Q: What is the target, and where does the binder sit?

A: The target is the human adapter protein SH3BGRL. An antibody Fv is modelled against a charged helix and the loops beside it. All structures and binding effects here are computed, not measured, and may be mistaken.

Q: Here is the target sequence: VIRVYIASSSGSTAIKKKQQDVLGFLEANKIGFEEKDIAANEENRKWMRENVPENSRPATGYPLPPQIFNESQYRGDYDAFFEARENNAVYAFLGLTAPPGSKEAEVQAKQQA

And the starting Fv: VH: EVQLVESGAEVKKPGSSVKVSCKASGGTFSSYAISWVRQAPGQGPEWMGGIIPILGIAKYAPKFQGRVTITADDFAGTVYMELSSLRSEDTAMYYCARDEYWDSGMDVWGKGTTVTVSS VL: QSVLTQPPSVSAAPGQKVTISCSGSSSNIGNNYVSWYQQLPGTAPKLLIYDNNKRPSGIPDRFSGSKSGTSATLGITGLQTGDEANYYCGTWDSSLSAGVVFGGGTKLTVL

Predicted starting complex, target first:
Amino acid sequence: VIRVYIASSSGSTAIKKKQQDVLGFLEANKIGFEEKDIAANEENRKWMRENVPENSRPATGYPLPPQIFNESQYRGDYDAFFEARENNAVYAFLGLTAPPGSKEAEVQAKQQA
Amino acid sequence: EVQLVESGAEVKKPGSSVKVSCKASGGTFSSYAISWVRQAPGQGPEWMGGIIPILGIAKYAPKFQGRVTITADDFAGTVYMELSSLRSEDTAMYYCARDEYWDSGMDVWGKGTTVTVSS
Amino acid sequence: QSVLTQPPSVSAAPGQKVTISCSGSSSNIGNNYVSWYQQLPGTAPKLLIYDNNKRPSGIPDRFSGSKSGTSATLGITGLQTGDEANYYCGTWDSSLSAGVVFGGGTKLTVL
């Protein structure tokens, strides 16, 4: 299952927008997911800190939500998600099979031909 | 290089409140947590609470719950600690300190500010 | 009483080694990262060790940290008179009233 780490209490408009963009995409495409709120649950905050790979952390500060996992496997942050969406590779980014007939499935089929 | 600067020393009467500020030189607090730690003369440090400004998460030590309020002004790059119902036991050096998340380690400390509570 | 227990004092001669222990529980040291601080007289605490065993830039490698179970240890080798200070361990406590806790401190005397 896809797990998205978020902070419900964030006062940052940028963070709120990024979280909404990720969650909204998953809902619109009927991709099953769980929200993991780091503001409401301290164990979620610690888990996120421990499980975002060091080589995927920003140059300054610790990684900020949203952070995207498939089960316990790290998939990326908002920028990675955005890039995957721009390249019709969101299902691959999430570690999922693209639906037959989708644009992403067409792109994958052409790349393998 | 980041430096933290607390507001100036204060002398207060019992029963009053004090509000101390903490400002980061050279910018905002980014994704860091800011903690308030006090140290009475001859004693070790005591965590009062802290805030992660960008996430809007504040936590308080149980001893201070109900008496301490920690807030942030992200635009000004400033964190505030307000301690109410002051007693002589609150006489101490008060530090602000920076941590990535409260369980990593406080890597930047202010020089501290003295709050003295006396009649 | 401090949640984290440290010996009140330790001493050794210049050039020697000391260790300072910090004992806690599963809710703090057992499941959370440990930090160590040096406090020289009249100064703010200074971070020596974070994430159990990592040194910030500028801290010499004669300072080391380790953790086993619910206990942590600060090691100092090649003692210098300038190391005479109070040393504190710190960590997050994940119990119901969660927060940062510090040890009561250890005074290091260099004789």
């Amino acid at each position: 299952v896809i797990r998205v780490y978020i902070a419900s209490s964030s006062g940052s408009t940028a963070i709120k927008k990024k979280q909404q963009d990720v969650l909204g995409f998953l809902e619109a495409n009927k991709i099953g997911f769980e929200e993991k709120d780091i503001a409401a649950n301290e164990e979620n905050r610690k888990w996120m800190r421990e499980n975002v790979p060091e080589n995927s952390r920003p140059a300054t500060g610790y990684p900020l939500p949203p952070q995207i996992f498939n089960e316990s496997q790290y998939r990326g942050d908002y920028d990675a998600f955005f890039e995957a969406r721009e390249n019709n590779a969101v299902y691959a980014f999430l570690g999922l099979t693209a639906p037959p007939g989708s644009k992403e499935a067409e792109v994958q089929a052409k790349q393998q031909a | 290089e980041v430096q933290l600067v607390e507001s100036g020393a204060e002398v207060k009467k019992p029963g009053s409140s004090v509000k101390v500020s903490c400002k980061a030189s050279g910018g905002t607090f980014s994704s860091y947590a800011i903690s308030w730690v006090r140290q009475a003369p001859g004693q070790g440090p005591e965590w009062m609470g802290g805030i992660i400004p960008i996430l809007g998460i504040a936590k308080y030590a149980p001893k201070f719950q109900g008496r301490v309020t920690i807030t942030a002004d992200d635009f000004a790059g400033t964190v505030y600690m307000e301690l109410s119902s002051l007693r002589s036991e609150d006489t101490a050096m008060y530090y602000c300190a920076r941590d990535e998340y409260w369980d990593s380690g406080m890597d930047v400390w202010g020089k501290g500010t003295t709050v003295t509570v006396s009649s | 009483q401090s949640v984290l227990t440290q010996p009140p004092s330790v001493s050794a001669a210049p050039g020697q080694k000391v260790t300072i222990s910090c004992s806690g529980s599963s809710s703090n040291i057992g499941n959370n990262y440990v930090s160590w601080y040096q406090q020289l007289p009249g100064t703010a605490p200074k971070l020596l060790i974070y994430d159990n065993n990592k040194r910030p830039s500028g801290i010499p490698d004669r300072f080391s940290g380790s953790k086993s179970g619910t206990s942590a240890t600060l090691g100092i080798t090649g003692l210098q008179t300038g190391d005479e200070a109070n040393y504190y361990c710190g960590t997050w406590d994940s119990s119901l009233s969660a927060g940062v806790v510090f040890g009561g401190g250890t005074k290091l005397t260099v004789l």

How are residues labelled?

A: H: and L: mark the binder's heavy and light chains; unprefixed residues are the target's. Numbering is sequential along each chain, not by an antibody scheme.

Q: H:Leu55 rests against Ala7 and Pro65 and hydrogen-bonds through its backbone to Ser9 and Ser10. H:Asp103 forms a salt bridge with Arg49, which L:Tyr33 also touches. What is your verdict on H:p.Leu55Trp + H:p.Asp103Trp + L:p.Tyr33Trp?

A: Unfavourable; predicted binding goes down sharply. No reliable bound arrangement emerges. Three bulky rings may crowd the site, and a charge partner for Arg49 is gone.

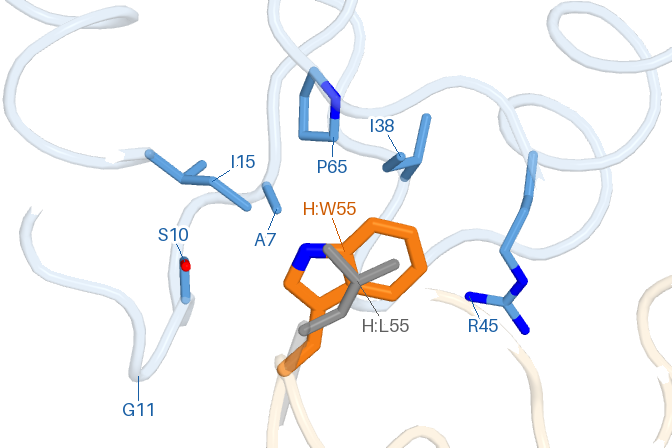
H:p.Leu55Trp near Ala7, Ser10 and Pro65, with the old side chain gray, the new one orange and target residues blue. The close-ups each come from a single predicted structure, whose polar contacts are dashed; some don't hold up in repeat predictions, and the text doesn't count them.

Q: L:Ser94 only grazes Lys46. Does H:p.Asp103Gly + L:p.Ser94Arg, which also replaces the Arg49 partner, push affinity up or down?

A: Down, and far down, in the prediction. The binder's placement is too uncertain to read contacts from. Removing an acid and adding a base plausibly suits the helix's positive residues poorly.

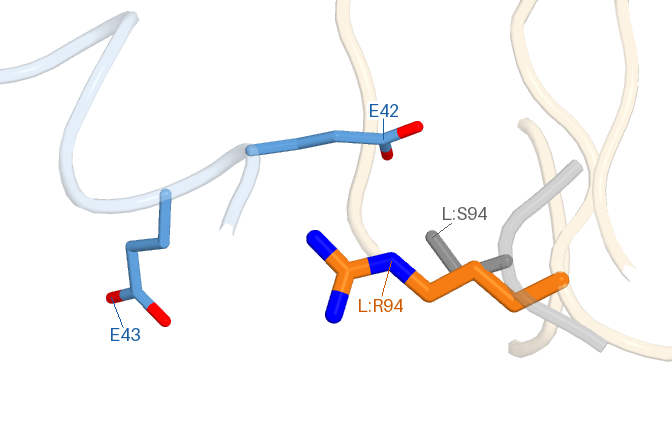
L:p.Ser94Arg with Glu42 and Glu43, the old binder laid onto the new pose.

Q: H:Ser31 hydrogen-bonds to the Tyr62 backbone and touches Leu64. Characterise the effect of changing it along with that same aspartate, in H:p.Ser31Tyr + H:p.Asp103Gly.

A: Unfavourable: modelled binding suffers badly, again without a dependable pose. Losing the Arg49 salt bridge is the common thread so far, though never the only change.

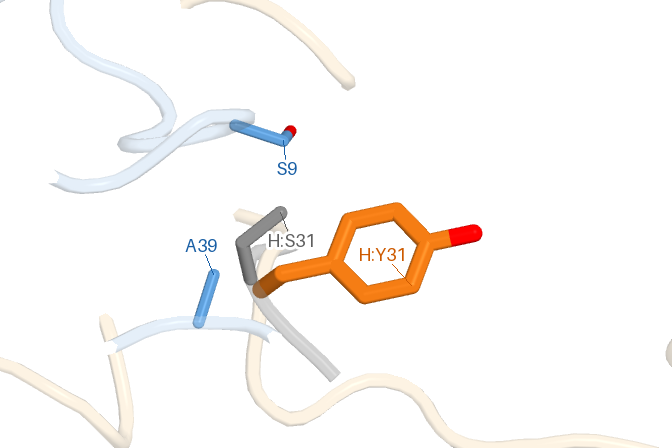
H:p.Ser31Tyr with Ser9 and Ala39, the old binder laid onto the new pose.

Q: H:Gly50 has no steady contact, H:Ile52 brushes Arg45, and H:Lys59 pairs with Glu42. With H:Ser31 still beside Tyr62 and Leu64, assess whether H:p.Ser31Asn + H:p.Gly50Trp + H:p.Ile52Phe + H:p.Lys59Asp damages binding.

A: It doesn't; predicted binding improves, and this variant becomes the baseline. H:Asn31 hydrogen-bonds to the Thr60 and Tyr62 backbones and touches Gly61. H:Phe52 lies against Tyr62, H:Trp50 just reaches Arg45, and H:Asp59 has no lasting contact. A closer fit around the Tyr62 loop may outweigh the lost salt bridge, but no single substitution can take the credit.

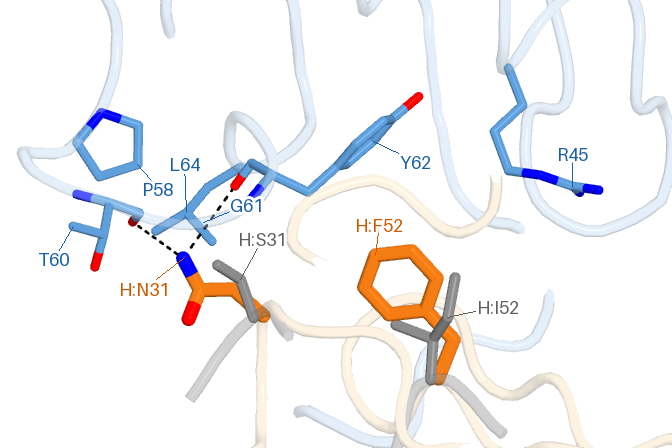
H:p.Ser31Asn + H:p.Ile52Phe with Arg45, Thr60, Gly61 and Tyr62.

Q: What verdict would you give H:p.Ser35His + H:p.Asp59Lys + H:p.Gly105Ala, at positions without steady target contacts?

A: Unfavourable; computed binding goes down steeply. The new residues stay off the target too, while H:Leu55 exchanges Arg45 and Tyr62 for Pro65, and H:Glu100 leaves Gly61. The harm may be indirect, through altered loop shape.

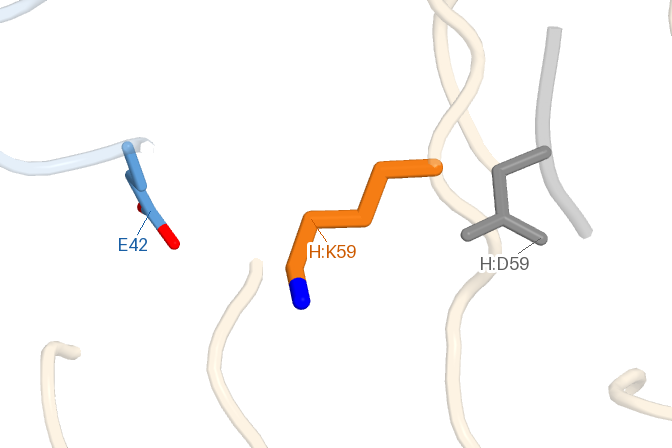
H:p.Asp59Lys with Glu42.

Q: L:Asn32 lightly touches Glu42 and Lys46. Does H:p.Ser35His + H:p.Asp59Lys + L:p.Asn32Glu move affinity up or down?

A: Probably down, as modelled. L:Glu32 gains a salt bridge to Lys46, but L:Ser94 loses its hydrogen bond to Glu42, and neither new heavy-chain residue engages the target. An added charge pair does not guarantee a gain.

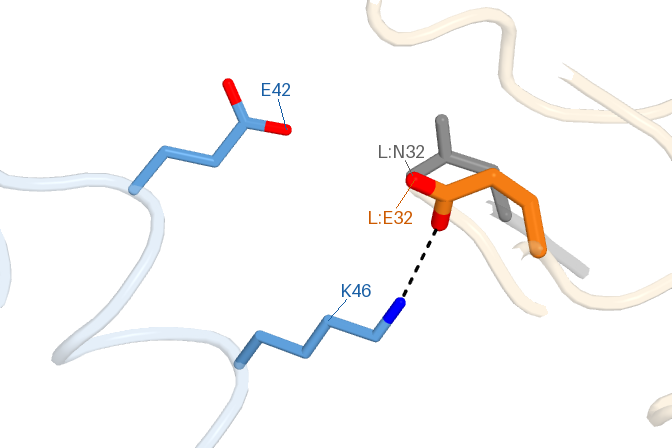
L:p.Asn32Glu with Glu42 and Lys46.

Q: H:Asn31 holds the backbone from Thr60 to Tyr62. H:Tyr101 lies against Arg49 and Tyr62 and hydrogen-bonds to Arg57. Characterise H:p.Asn31Tyr + H:p.Tyr101Met.

A: Unfavourable: predicted binding suffers greatly. H:Tyr31 keeps the backbone-to-backbone bond with Tyr62 and touches Leu64, but lacks asparagine's side-chain bonds. H:Met101 meets both arginines, without the hydrogen bond or the Tyr62 contact. Both changes may loosen the hold on that loop.

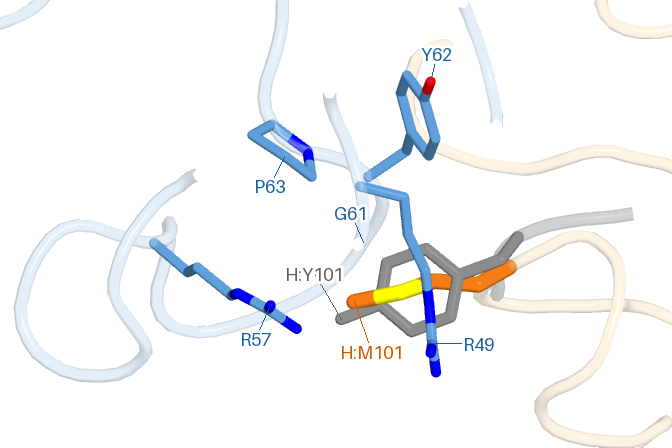
H:p.Tyr101Met with Arg49, Arg57 and Tyr62.

Q: Neither H:Gly27 nor H:Asp59 steadily contacts the target. Assess whether H:p.Gly27Phe + H:p.Asp59Lys damages binding.

A: It doesn't; computed binding improves slightly, making this the baseline. Neither new residue has a steady contact, so the restored lysine does not recover its salt bridge, and H:Ile57 leaves Arg45. The contacts don't explain the gain.

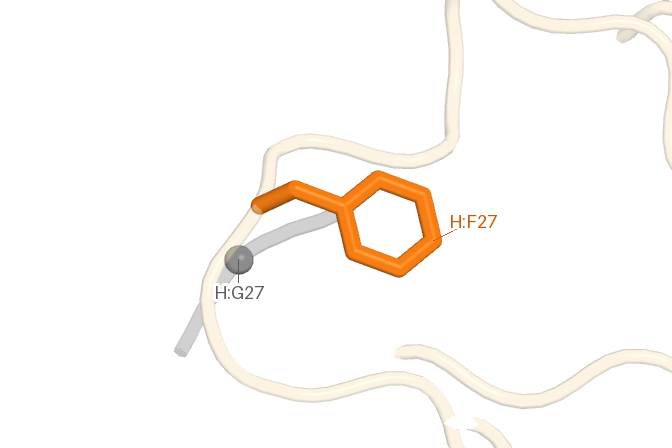
H:p.Gly27Phe, with no target residue close enough to draw.

Q: H:Asp103 pairs with Arg49, while L:Tyr33 touches that arginine and hydrogen-bonds to Glu50. What is your verdict on H:p.Asp103Glu + L:p.Tyr33Asp?

A: Unfavourable; expected binding goes down a long way. H:Glu103 pairs with Arg45 instead, L:Asp33 has no steady contact, and H:Asn31 loses much of its hold. Negative charge alone seems insufficient around Arg49; side-chain length and aromatic packing may both matter.

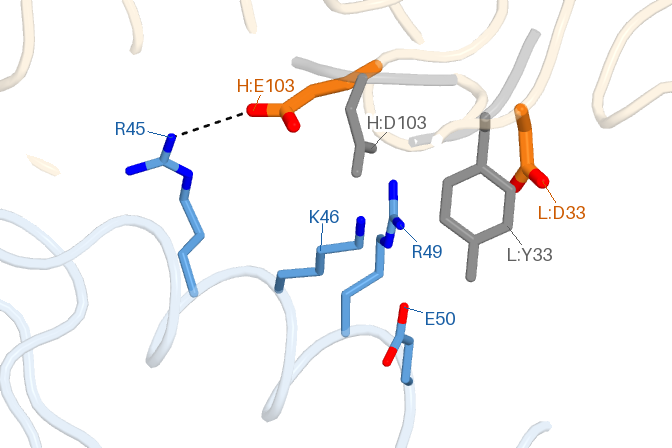
H:p.Asp103Glu + L:p.Tyr33Asp with Arg45, Lys46, Arg49 and Glu50.

Q: H:Asn31 bonds to the Thr60 and Tyr62 backbones, and L:Asn32 grazes Lys46. Does H:p.Asn31Arg + L:p.Asn32His push affinity up or down?

A: Neither direction, the prediction suggests, so the baseline stays. H:Arg31 keeps a backbone bond with Tyr62 and meets Leu64, while L:His32 hydrogen-bonds to Lys46. Lost bonds to Thr60, Arg57 and Glu42 may offset those gains.

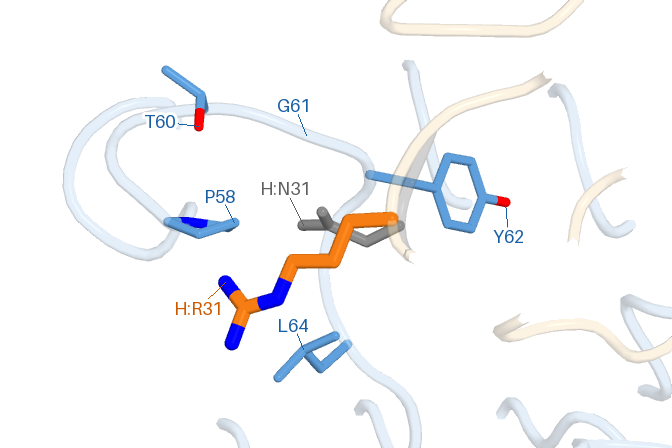
H:p.Asn31Arg with Thr60, Gly61, Tyr62 and Leu64.

Q: H:Ala33 and H:Ser35 lack steady target contacts. Characterise H:p.Ala33Val + H:p.Ser35His.

A: Unfavourable: modelled binding suffers. Neither replacement engages the target, yet H:Asn31 and H:Tyr32 lose their packing with Gly61, and H:Ile54 leaves Leu64. The added bulk may displace neighbouring loops, despite new contacts with Pro65 and Arg45.

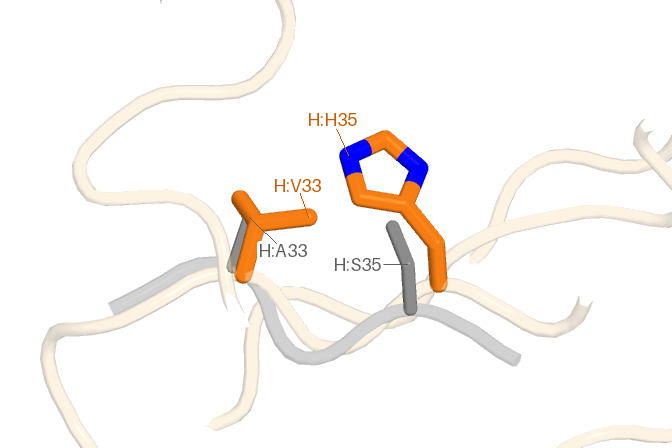
H:p.Ala33Val + H:p.Ser35His, with no target residue close enough to draw.

Q: H:Thr28 also has no lasting contact. Assess whether H:p.Thr28Pro damages binding.

A: It doesn't; predicted binding is stable, and the baseline is unchanged. The proline skims Thr60, with contacts both gained and lost elsewhere. This peripheral position seems to tolerate a more rigid residue.

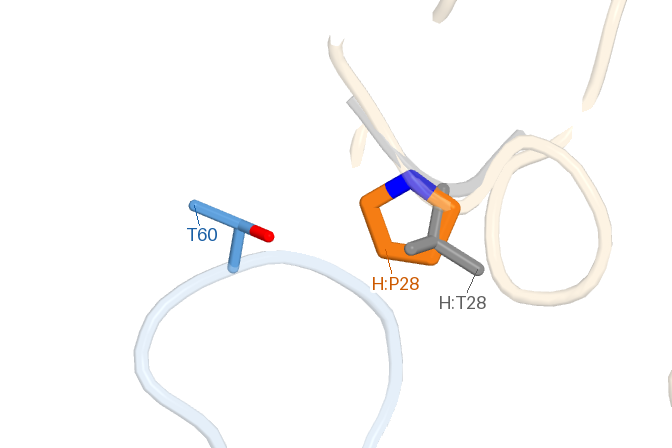
H:p.Thr28Pro with Thr60.

Q: H:Asn31 still holds the Tyr62 loop, H:Ser35 sits off the target, and L:Asn32 brushes Lys46. What verdict would you give H:p.Asn31Arg + H:p.Ser35His + L:p.Asn32His?

A: Favourable; computed binding goes up slightly, and this becomes the baseline. H:Arg31 rests on Leu64, L:His32 grazes Glu42 and Lys46, and H:His35 has no steady contact. Elsewhere, H:Trp50 settles against Arg45 and the H:Gly56 backbone bonds to Ser9, though H:Tyr32 loses some packing. Only H:His35 separates this from the earlier neutral pair, so it may help indirectly here, although the other variants containing it lean the opposite way.

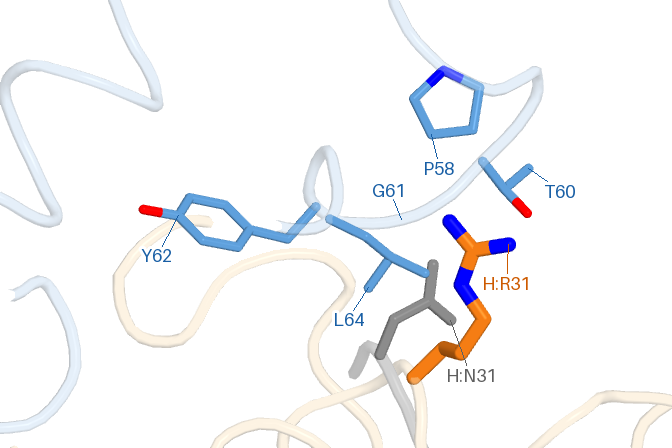
H:p.Asn31Arg with Pro58, Thr60, Tyr62 and Leu64.

Q: H:Trp102 lies against Arg45, Lys46, Arg49 and Tyr62, with H:Arg31 on Leu64 and L:His32 skimming Glu42 and Lys46. Does H:p.Arg31Asn + H:p.Trp102Tyr + L:p.His32Asn push affinity up or down?

A: Down, as predicted. H:Tyr102 keeps Arg45 and Tyr62 and hydrogen-bonds to the Lys46 backbone, but loses Arg49. Both asparagines make only glancing contacts. The smaller ring may span the site less well, though the reversions could contribute.

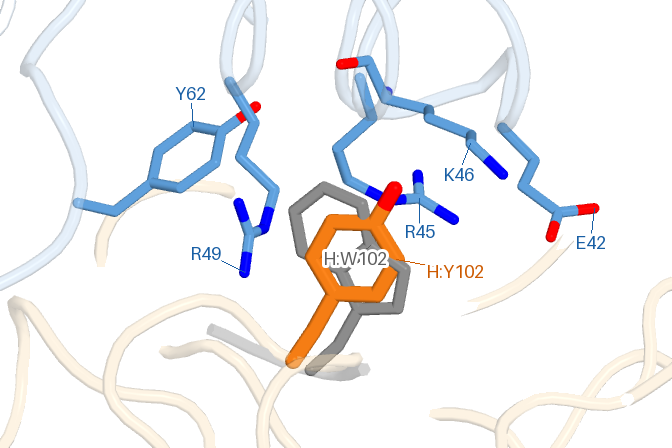
H:p.Trp102Tyr with Arg45, Lys46, Arg49 and Tyr62.

Q: Which design comes out best overall?

A: The one carrying H:p.Gly27Phe + H:p.Ser31Arg + H:p.Ser35His + H:p.Gly50Trp + H:p.Ile52Phe + L:p.Asn32His. It is predicted to bind far better than the start, with moderate confidence in its interface.

Its sequence is: VH: EVQLVESGAEVKKPGSSVKVSCKASGFTFSRYAIHWVRQAPGQGPEWMGWIFPILGIAKYAPKFQGRVTITADDFAGTVYMELSSLRSEDTAMYYCARDEYWDSGMDVWGKGTTVTVSS VL: QSVLTQPPSVSAAPGQKVTISCSGSSSNIGNHYVSWYQQLPGTAPKLLIYDNNKRPSGIPDRFSGSKSGTSATLGITGLQTGDEANYYCGTWDSSLSAGVVFGGGTKLTVL

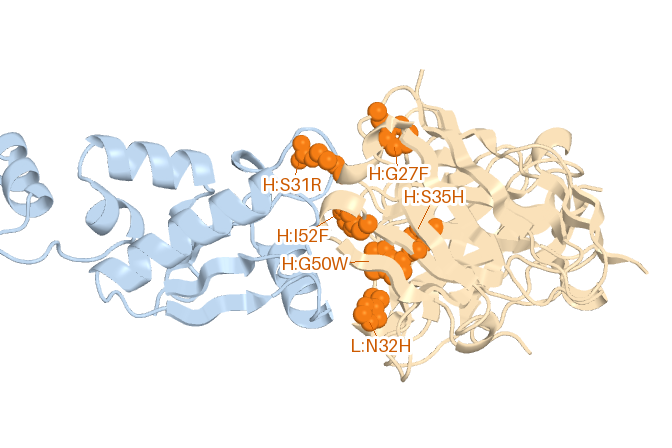
The final complex, with the target pale blue, the binder pale orange and side chains that differ from the start as orange spheres.

Q: What does this target want from a binder?

A: The predictions favour surrounding Arg49 with short acids, H:Asp103 and L:Asp51, and aromatic rings, H:Tyr101, H:Trp102 and L:Tyr33. Further aromatics meet Tyr62 from H:Phe52, Arg45 from H:Trp50 and Glu42 from L:Trp92. Aliphatic H:Ile54 and H:Leu55 cover Ile15, Ile38, Leu64 and Pro65, while their backbones bond to the Ser9 and Ser10 loop. At H:31, asparagine or arginine appears acceptable, whereas both variants with tyrosine fare badly.

The predictions argue against replacing H:Asp103, even with glutamate, or exchanging the rings around Arg49, although those substitutions always come with others. They also suggest caution with extra bulk away from the contact surface, where the effect seems to depend on the accompanying changes.